# Nanobody mutations at the surface of a DNA ligase BRCT domain

The target is the BRCT domain of DNA ligase from Acidiphilium cryptum.

Target sequence: AAGGALAGKTIVFTGTLESLTRPEAKARAEALGARVTESVSKKTDFVVVGADAGSKAAKAASLGVTVLSEAEFRSLAGLPPG

Starting nanobody, numbered sequentially: QVQLQESGGGLVQPGGSLRLSCTASESIDSFALIGWYRQISGKERELVARIFTGNGNIDYSDSVKGRFTITRDNTKNTVYLQMNSLKRGDTAVYYCNAKPLARGSAGEIWGQGTQVTVSS

Modelled complex:
Amino acid sequence: AAGGALAGKTIVFTGTLESLTRPEAKARAEALGARVTESVSKKTDFVVVGADAGSKAAKAASLGVTVLSEAEFRSLAGLPPG
Amino acid sequence: QVQLQESGGGLVQPGGSLRLSCTASESIDSFALIGWYRQISGKERELVARIFTGNGNIDYSDSVKGRFTITRDNTKNTVYLQMNSLKRGDTAVYYCNAKPLARGSAGEIWGQGTQVTVSS
């Protein structure tokens, strides 16, 4: 349904997630109304950072984009503790 | 600039209770998440409790489950941490922490910290 918890939000995933694959994380975010993109920009609302996140995490910090851990994303998305 | 102000820390005996307050300079709904971390002397900051504003989900660390309760009062822009059955191991500086919902915000916000000391 429209109007999910992340409706209107743009999310980037970066690095290796511990308990979710990237496709699983993307599917869950989209089910909650988010748009998932591959590049961090000032229009990005959240960057979810896994291990070895690289340049996308640094770009998020430089642009003031809110950074979430995988655990934070799971709780935001209503997923059980991993 | 968004600010978080903690209050309510102090000295309490083991088994006692305290309630911490964290008052934000904006509506609680302007954050994606808000909650409490603590730093026990000589250790890294650790999660205590946090609220995800969009869905109301609450995370508690295992060490505080059943003893601490996080709540919010949107009319006062305040998040509370009710700490019951306090133990000497709960002695720490407690920090309020929030992450913004809106793009272009300052990222992560921390309060100044409030000391909680559990001692007889």

All structures and effects on binding are a model's predictions, not measurements.

## The CDR loops along target Phe46, Glu72 and Ser75

The first variant, L33F/N57S, changes binder Leu33, which rests against target Glu72, and Asn57, which hydrogen-bonds to the target's Ser75 backbone. With this pair, the binder is predicted to bind less avidly than the starting design, which remains the template. No reliable placement emerges; phenylalanine may crowd the site, or serine may fall short.

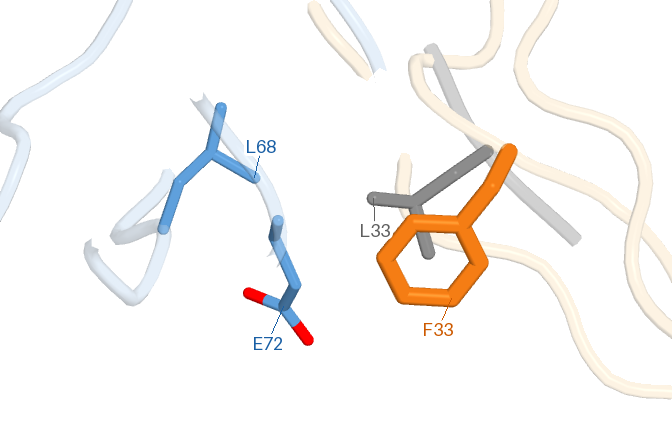
L33F near target Leu68 and Glu72, with the old side chain gray, the new one orange and target residues blue. In every panel, a dashed line is a polar contact in that particular model; a bond that most other predictions lack is treated as absent in the text.

R50H/L101E replaces binder Arg50, salt-bridged to target Glu72, and Leu101, which lies against target Lys9 and Phe46. The predicted call is that binding is sharply down. The binding mode is uncertain, but histidine probably cannot sustain the salt bridge, and glutamate brings charge to an aromatic surface.

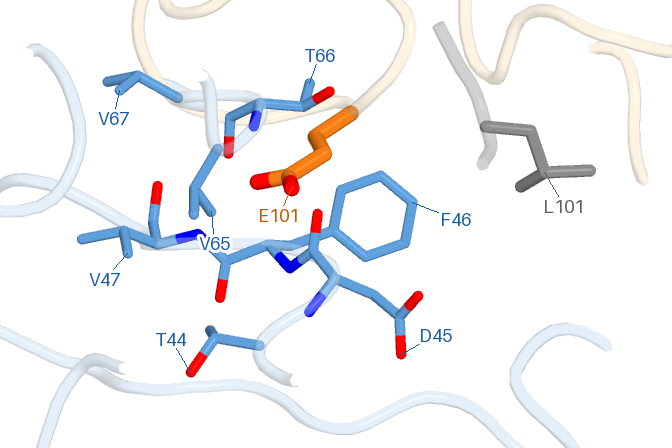
L101E, overlaid on the template's pose, near target Asp45 and Phe46.

In A32S/K99Y/L101H, binder Ala32 and Leu101 both start in contact with target Phe46. Binder Lys99 touches target Thr66, hydrogen-bonds to the Val67 backbone and pairs with Glu72. If these mutations are made, the binder is expected to bind far worse. The model cannot settle on a complex, plausibly because a charge pair disappears while the residues facing Phe46 turn polar.

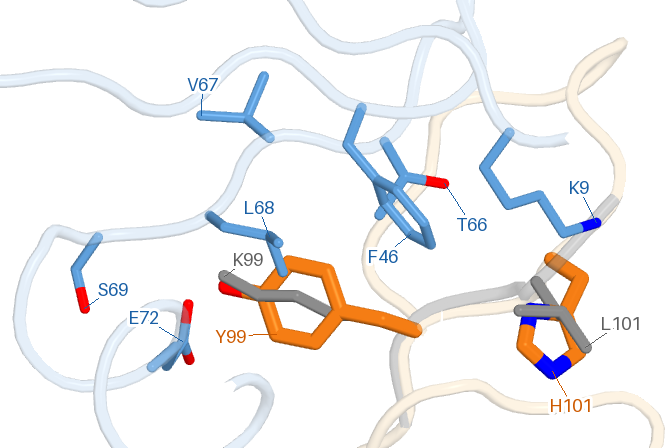
K99Y and L101H, overlaid on the template's pose, near target Lys9, Phe46 and Glu72.

L101T/G104P alters binder Leu101, beside target Lys9 and Phe46, and Gly104, which grazes target Gly64. Once both are in the sequence, predicted affinity is lower. The new contacts are unresolved; threonine offers less nonpolar surface, and proline may constrain CDR3.

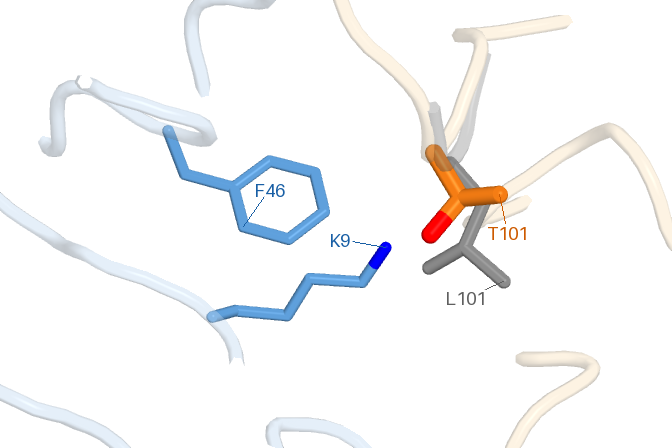
L101T beside target Lys9 and Phe46.

R50I/L101D/G104H changes the same CDR3 residues along with binder Arg50, the partner of target Glu72. This binder is expected to bind much less avidly. It has no dependable docked position. Isoleucine cannot form a salt bridge, and aspartate may be repelled by target Asp45.

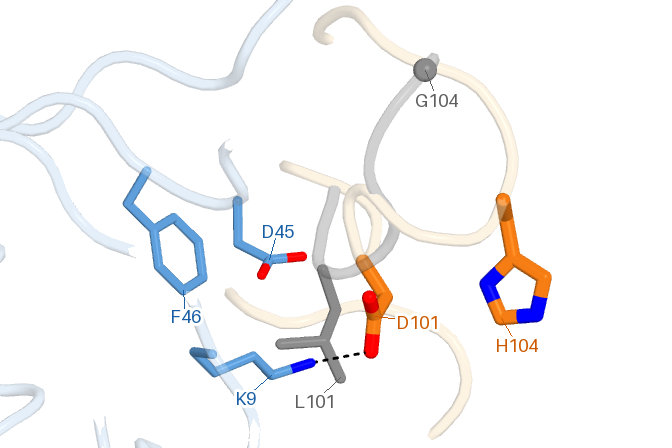
L101D and G104H with target Lys9, Asp45 and Phe46.

R50H/D59R/P100L replaces binder Arg50 again, plus Asp59, hydrogen-bonded to target Ser75, and Pro100, whose backbone bonds to target Thr66. The computed call is a steep fall in binding. The geometry is uncertain, though losing the polar partners of both Glu72 and Ser75 could account for the fall.

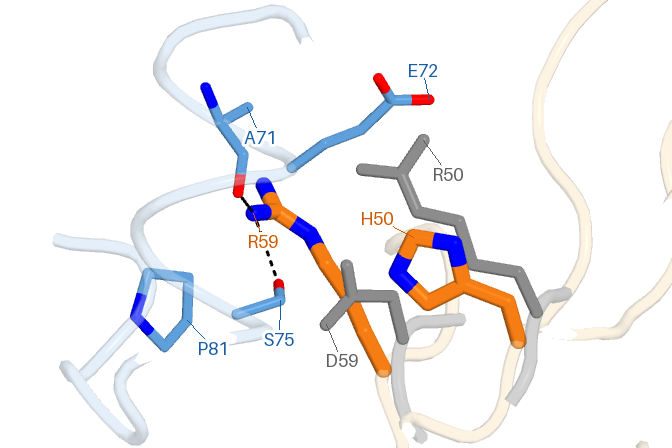
D59R and R50H near target Glu72 and Ser75.

N57Y/G104S changes binder Asn57, bonded to the target's Ser75 backbone, and Gly104, at the fringe near target Gly64. With these mutations, the binder is predicted to bind far worse, so the starting design is still the template. No trustworthy complex results. Tyrosine may be too large, or the loop may need glycine's flexibility.

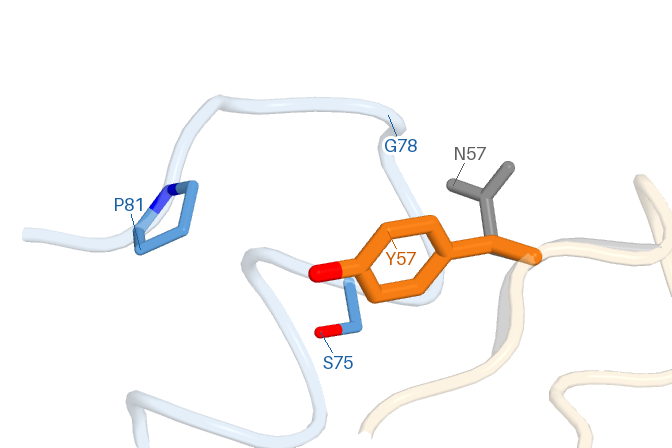
N57Y, overlaid on the template's pose, near target Ser75, Gly78 and Pro81.

## CDR2 and CDR3 near target Leu76, Lys9 and Thr66

In F52V/P100A/A102S, binder Phe52 starts against target Glu72, Ser75 and Leu76, Pro100 bonds through its backbone to target Thr66, and Ala102 has no steady partner. Once these mutations are in, predicted affinity is higher, and the variant becomes the template.

Val52 still meets target Ser75 and Leu76, Ala100 keeps the backbone bond, and Ser102 adds a hydrogen bond to target Lys9. Elsewhere, binder Leu33 reaches target Leu76, Tyr37 bonds to target Glu72, and Leu101 meets target Ala5. Binder Arg50 loosens from Glu72, while Asn55 and Asn57 lose their bonds to the target backbone at Leu76 and Ser75, respectively. The smaller valine and new hydroxyl may let the binder reseat, but no mutation can be credited alone.

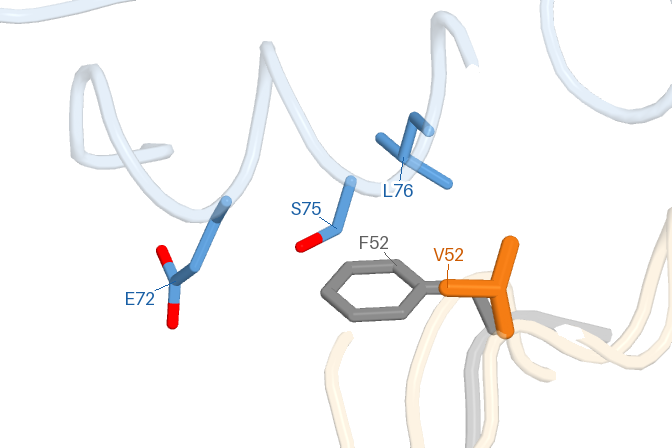
F52V against target Glu72, Ser75 and Leu76.

R50S/G107R changes binder Arg50, now only brushing target Ala71, Glu72 and Ser75, and Gly107, lightly touching target Gly64 and Thr66. The binder is predicted to bind much less avidly than the new template. Its placement is unreliable. Arg50's charge may matter even at a distance, or arginine may not fit at 107.

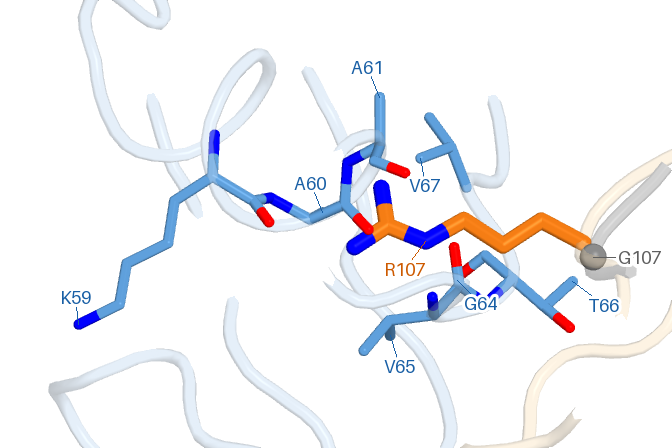
G107R, overlaid on the template's pose, near target Gly64, Val65 and Thr66.

R103Q/G107D replaces binder Gly107 and Arg103, which lies along target Lys43, bonds to its backbone and forms a salt bridge with target Asp45. The predicted call is that binding is far down. No clear binding mode remains, perhaps because a loop facing Asp45 loses a positive charge and gains a negative one.

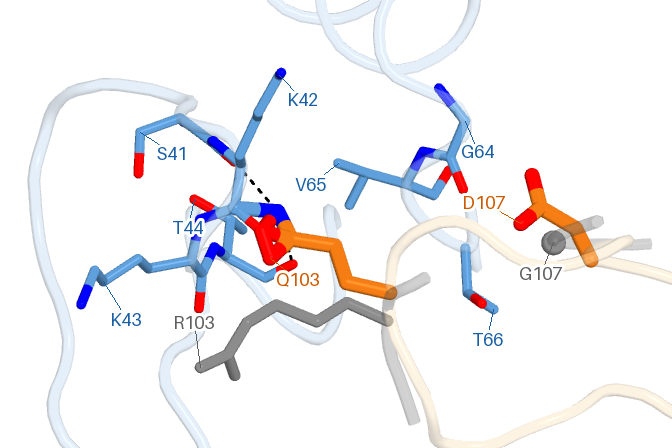
R103Q and G107D near target Lys43, Thr44 and Thr66.

A32M/L33N changes binder Ala32, against target Phe46, and Leu33, against target Glu72 and Leu76. If both are made, the binder is expected to bind far worse. The model places it only doubtfully; asparagine gives up nonpolar contact, and methionine may be too long.

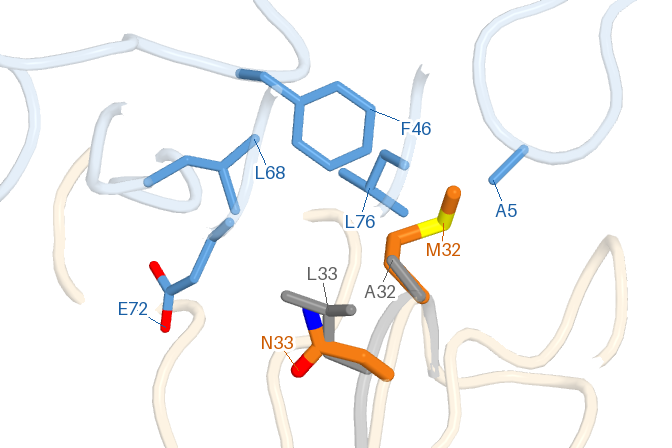
L33N and A32M, overlaid on the template's pose, near target Phe46, Glu72 and Leu76.

S102E/R103H/G107L replaces binder Ser102, bonded to target Lys9, Arg103, paired with target Asp45, and the marginally contacting Gly107. With this set in the sequence, computed affinity is lower. Glu102 forms a salt bridge with Lys9, His103 bonds to the target backbone at Lys42 and Thr44, and Leu107 leans on target Gly64 and Val65. These contacts apparently fail to make up for the lost Asp45 salt bridge.

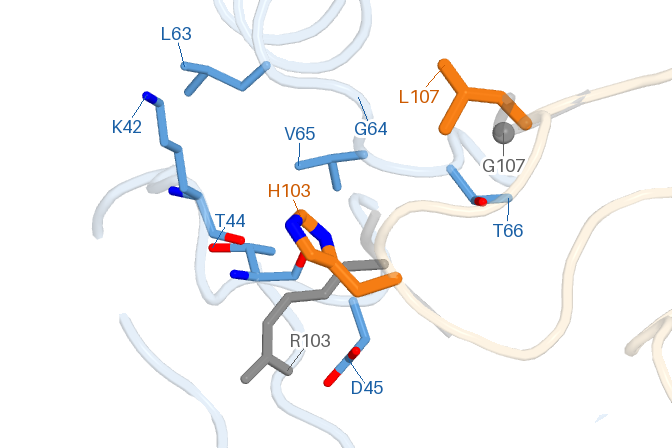
R103H and G107L with target Lys42, Thr44, Gly64 and Val65.

## The surface around target Ala5, Leu6 and Phe46

A32V/L101F enlarges binder Ala32, next to target Phe46, and Leu101, which now touches target Ala5 and Lys9 and bonds to Lys9 through its backbone. The binder is expected to bind less avidly. Val32 shifts to target Leu76, while Phe101 meets target Leu6, Lys9, Asp45 and Phe46 but lacks the backbone bond. Binder Arg50 and Asn57 regain contacts, and Leu33 leaves Leu76. The ring may displace CDR3, though the contacts give no clear explanation.

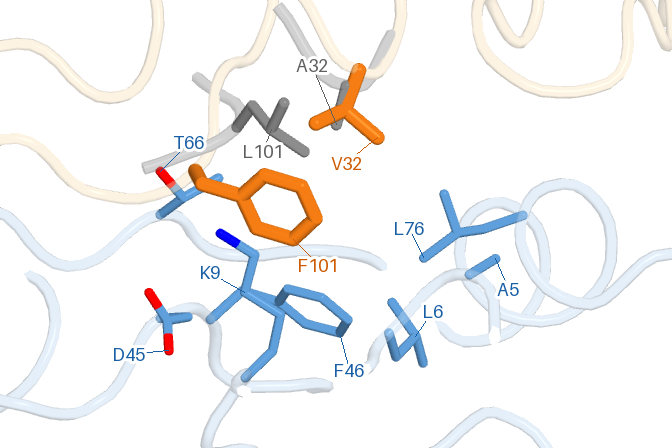
L101F and A32V among target Leu6, Lys9, Phe46 and Leu76.

A32L/G54I changes binder Ala32, against target Phe46, and Gly54, which has no lasting target contact. The predicted call is that binding is strongly up, and this variant becomes the template.

Leu32 spans target Phe46, Leu68 and Leu76, and Ile54 covers target Ala5, Leu6 and Leu76. Binder Asn55 and Asn57 recover their bonds to the target backbone, while the contacts gained earlier by Leu33, Tyr37 and Leu101 lapse. Together, the two branched side chains probably bury a hydrophobic patch that alanine and glycine leave largely open. Their separate contributions are unknown.

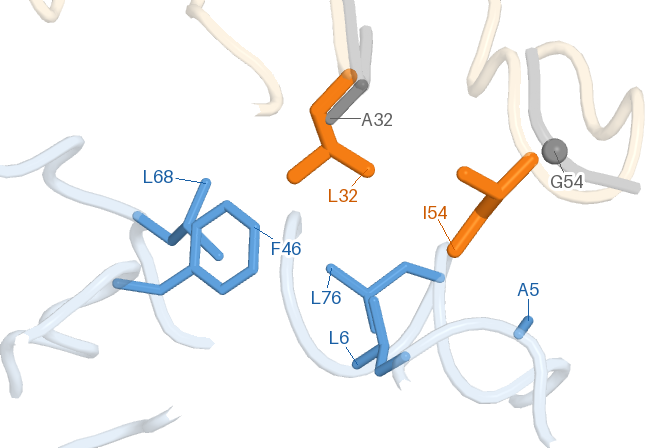
A32L and G54I against target Ala5, Leu6, Phe46, Leu68 and Leu76.

## Target Thr66, Glu72 and the neighboring patch

I34M/A100N replaces binder Ile34, which has no steady target contact, and Ala100, backbone-bonded to target Thr66. If these are made, the binder is predicted to bind far worse. Met34 remains off the interface and Asn100 keeps the bond, yet binder Leu32 loses target Leu68, Ile54 loses target Leu6, and Arg50's salt bridge to target Glu72 breaks. The effect seems indirect, perhaps a shift in how the loops are supported.

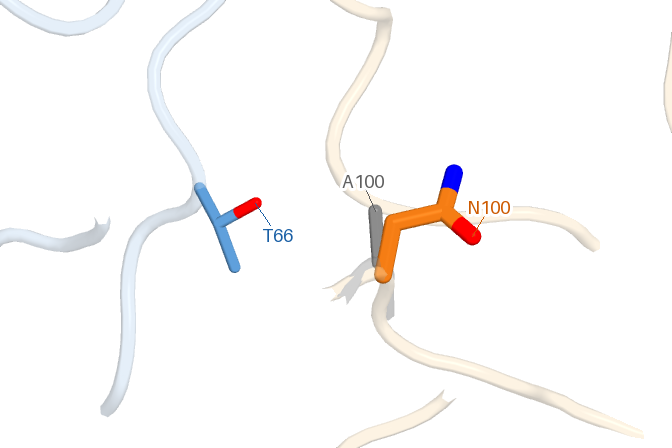
A100N beside target Thr66.

R50A/S105G/G107D changes binder Arg50, salt-bridged to target Glu72 in this template, with Ser105 and Gly107, which skim target Gly64 and Thr66, respectively. Once these are in the sequence, expected affinity is much lower. No convincing complex forms. Loss of the salt bridge is a likely contributor, although the CDR3 mutations may share the cost.

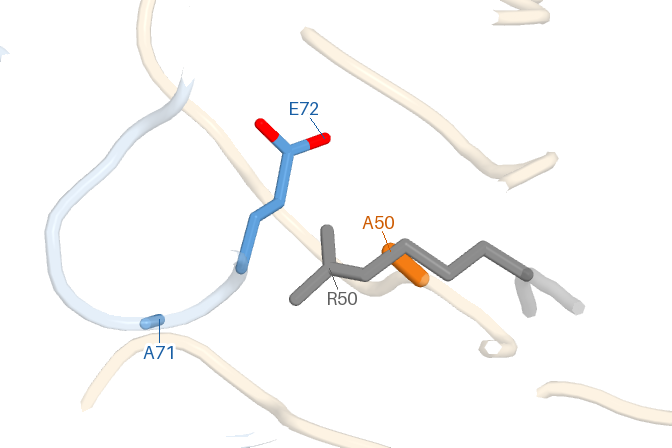
R50A near target Ala71 and Glu72.

I54E/D59N replaces binder Ile54, on target Ala5, Leu6 and Leu76, and Asp59, bonded to target Ser75. This binder is predicted to bind less avidly. Asn59 keeps its bond, but Glu54 touches only target Gly4 and Ala5. Binder Leu32 gains Leu6 and Leu33 gains Leu76, while Arg50 trades its salt bridge for a bond to Ser75 and Asn55 loses its backbone bonds. A charged side chain probably suits the hydrophobic patch poorly.

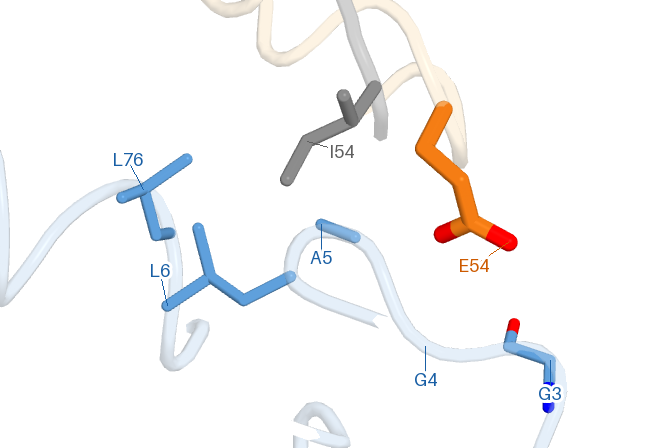
I54E near target Gly4, Ala5, Leu6 and Leu76.

## What the target wants from a binder

The best design carries A32L/F52V/G54I/P100A/A102S. It has a confidently modelled interface and is predicted to bind far better than the starting nanobody.

Final sequence: QVQLQESGGGLVQPGGSLRLSCTASESIDSFLLIGWYRQISGKERELVARIVTINGNIDYSDSVKGRFTITRDNTKNTVYLQMNSLKRGDTAVYYCNAKALSRGSAGEIWGQGTQVTVSS

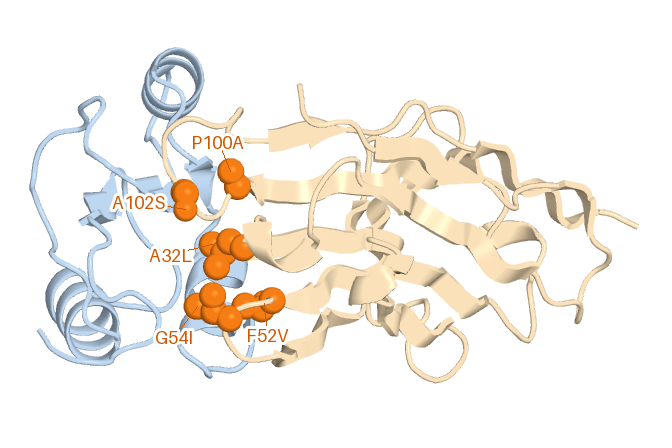
The final complex, with the target pale blue, the binder pale orange and the side chains that differ from the start as orange spheres.

The predictions favor branched aliphatic side chains over the target's Ala5, Leu6, Phe46, Leu68 and Leu76, supplied by binder Leu32, Val52 and Ile54, with Leu33 and Leu101 alongside. Around this patch they favor long, positive side chains: binder Arg50 and Lys99 for target Glu72, and Arg103 for target Asp45. Short polar residues complete the interface, with binder Asn55, Asn57 and Asp59 bonding around target Ser75, and Ser102 bonding to target Lys9. Binder Ala100 holds target Thr66 through its backbone.

The predictions disfavor removing those positive charges, placing charge at binder position 54, replacing Leu33, Asn57 or Leu101, and substituting the CDR3 glycines at 104 and 107. Hydrophobicity alone appears insufficient, since variants with methionine or valine at 32, or phenylalanine at 101, all fare worse. Every variant combines mutations, so these preferences for individual positions remain inferences.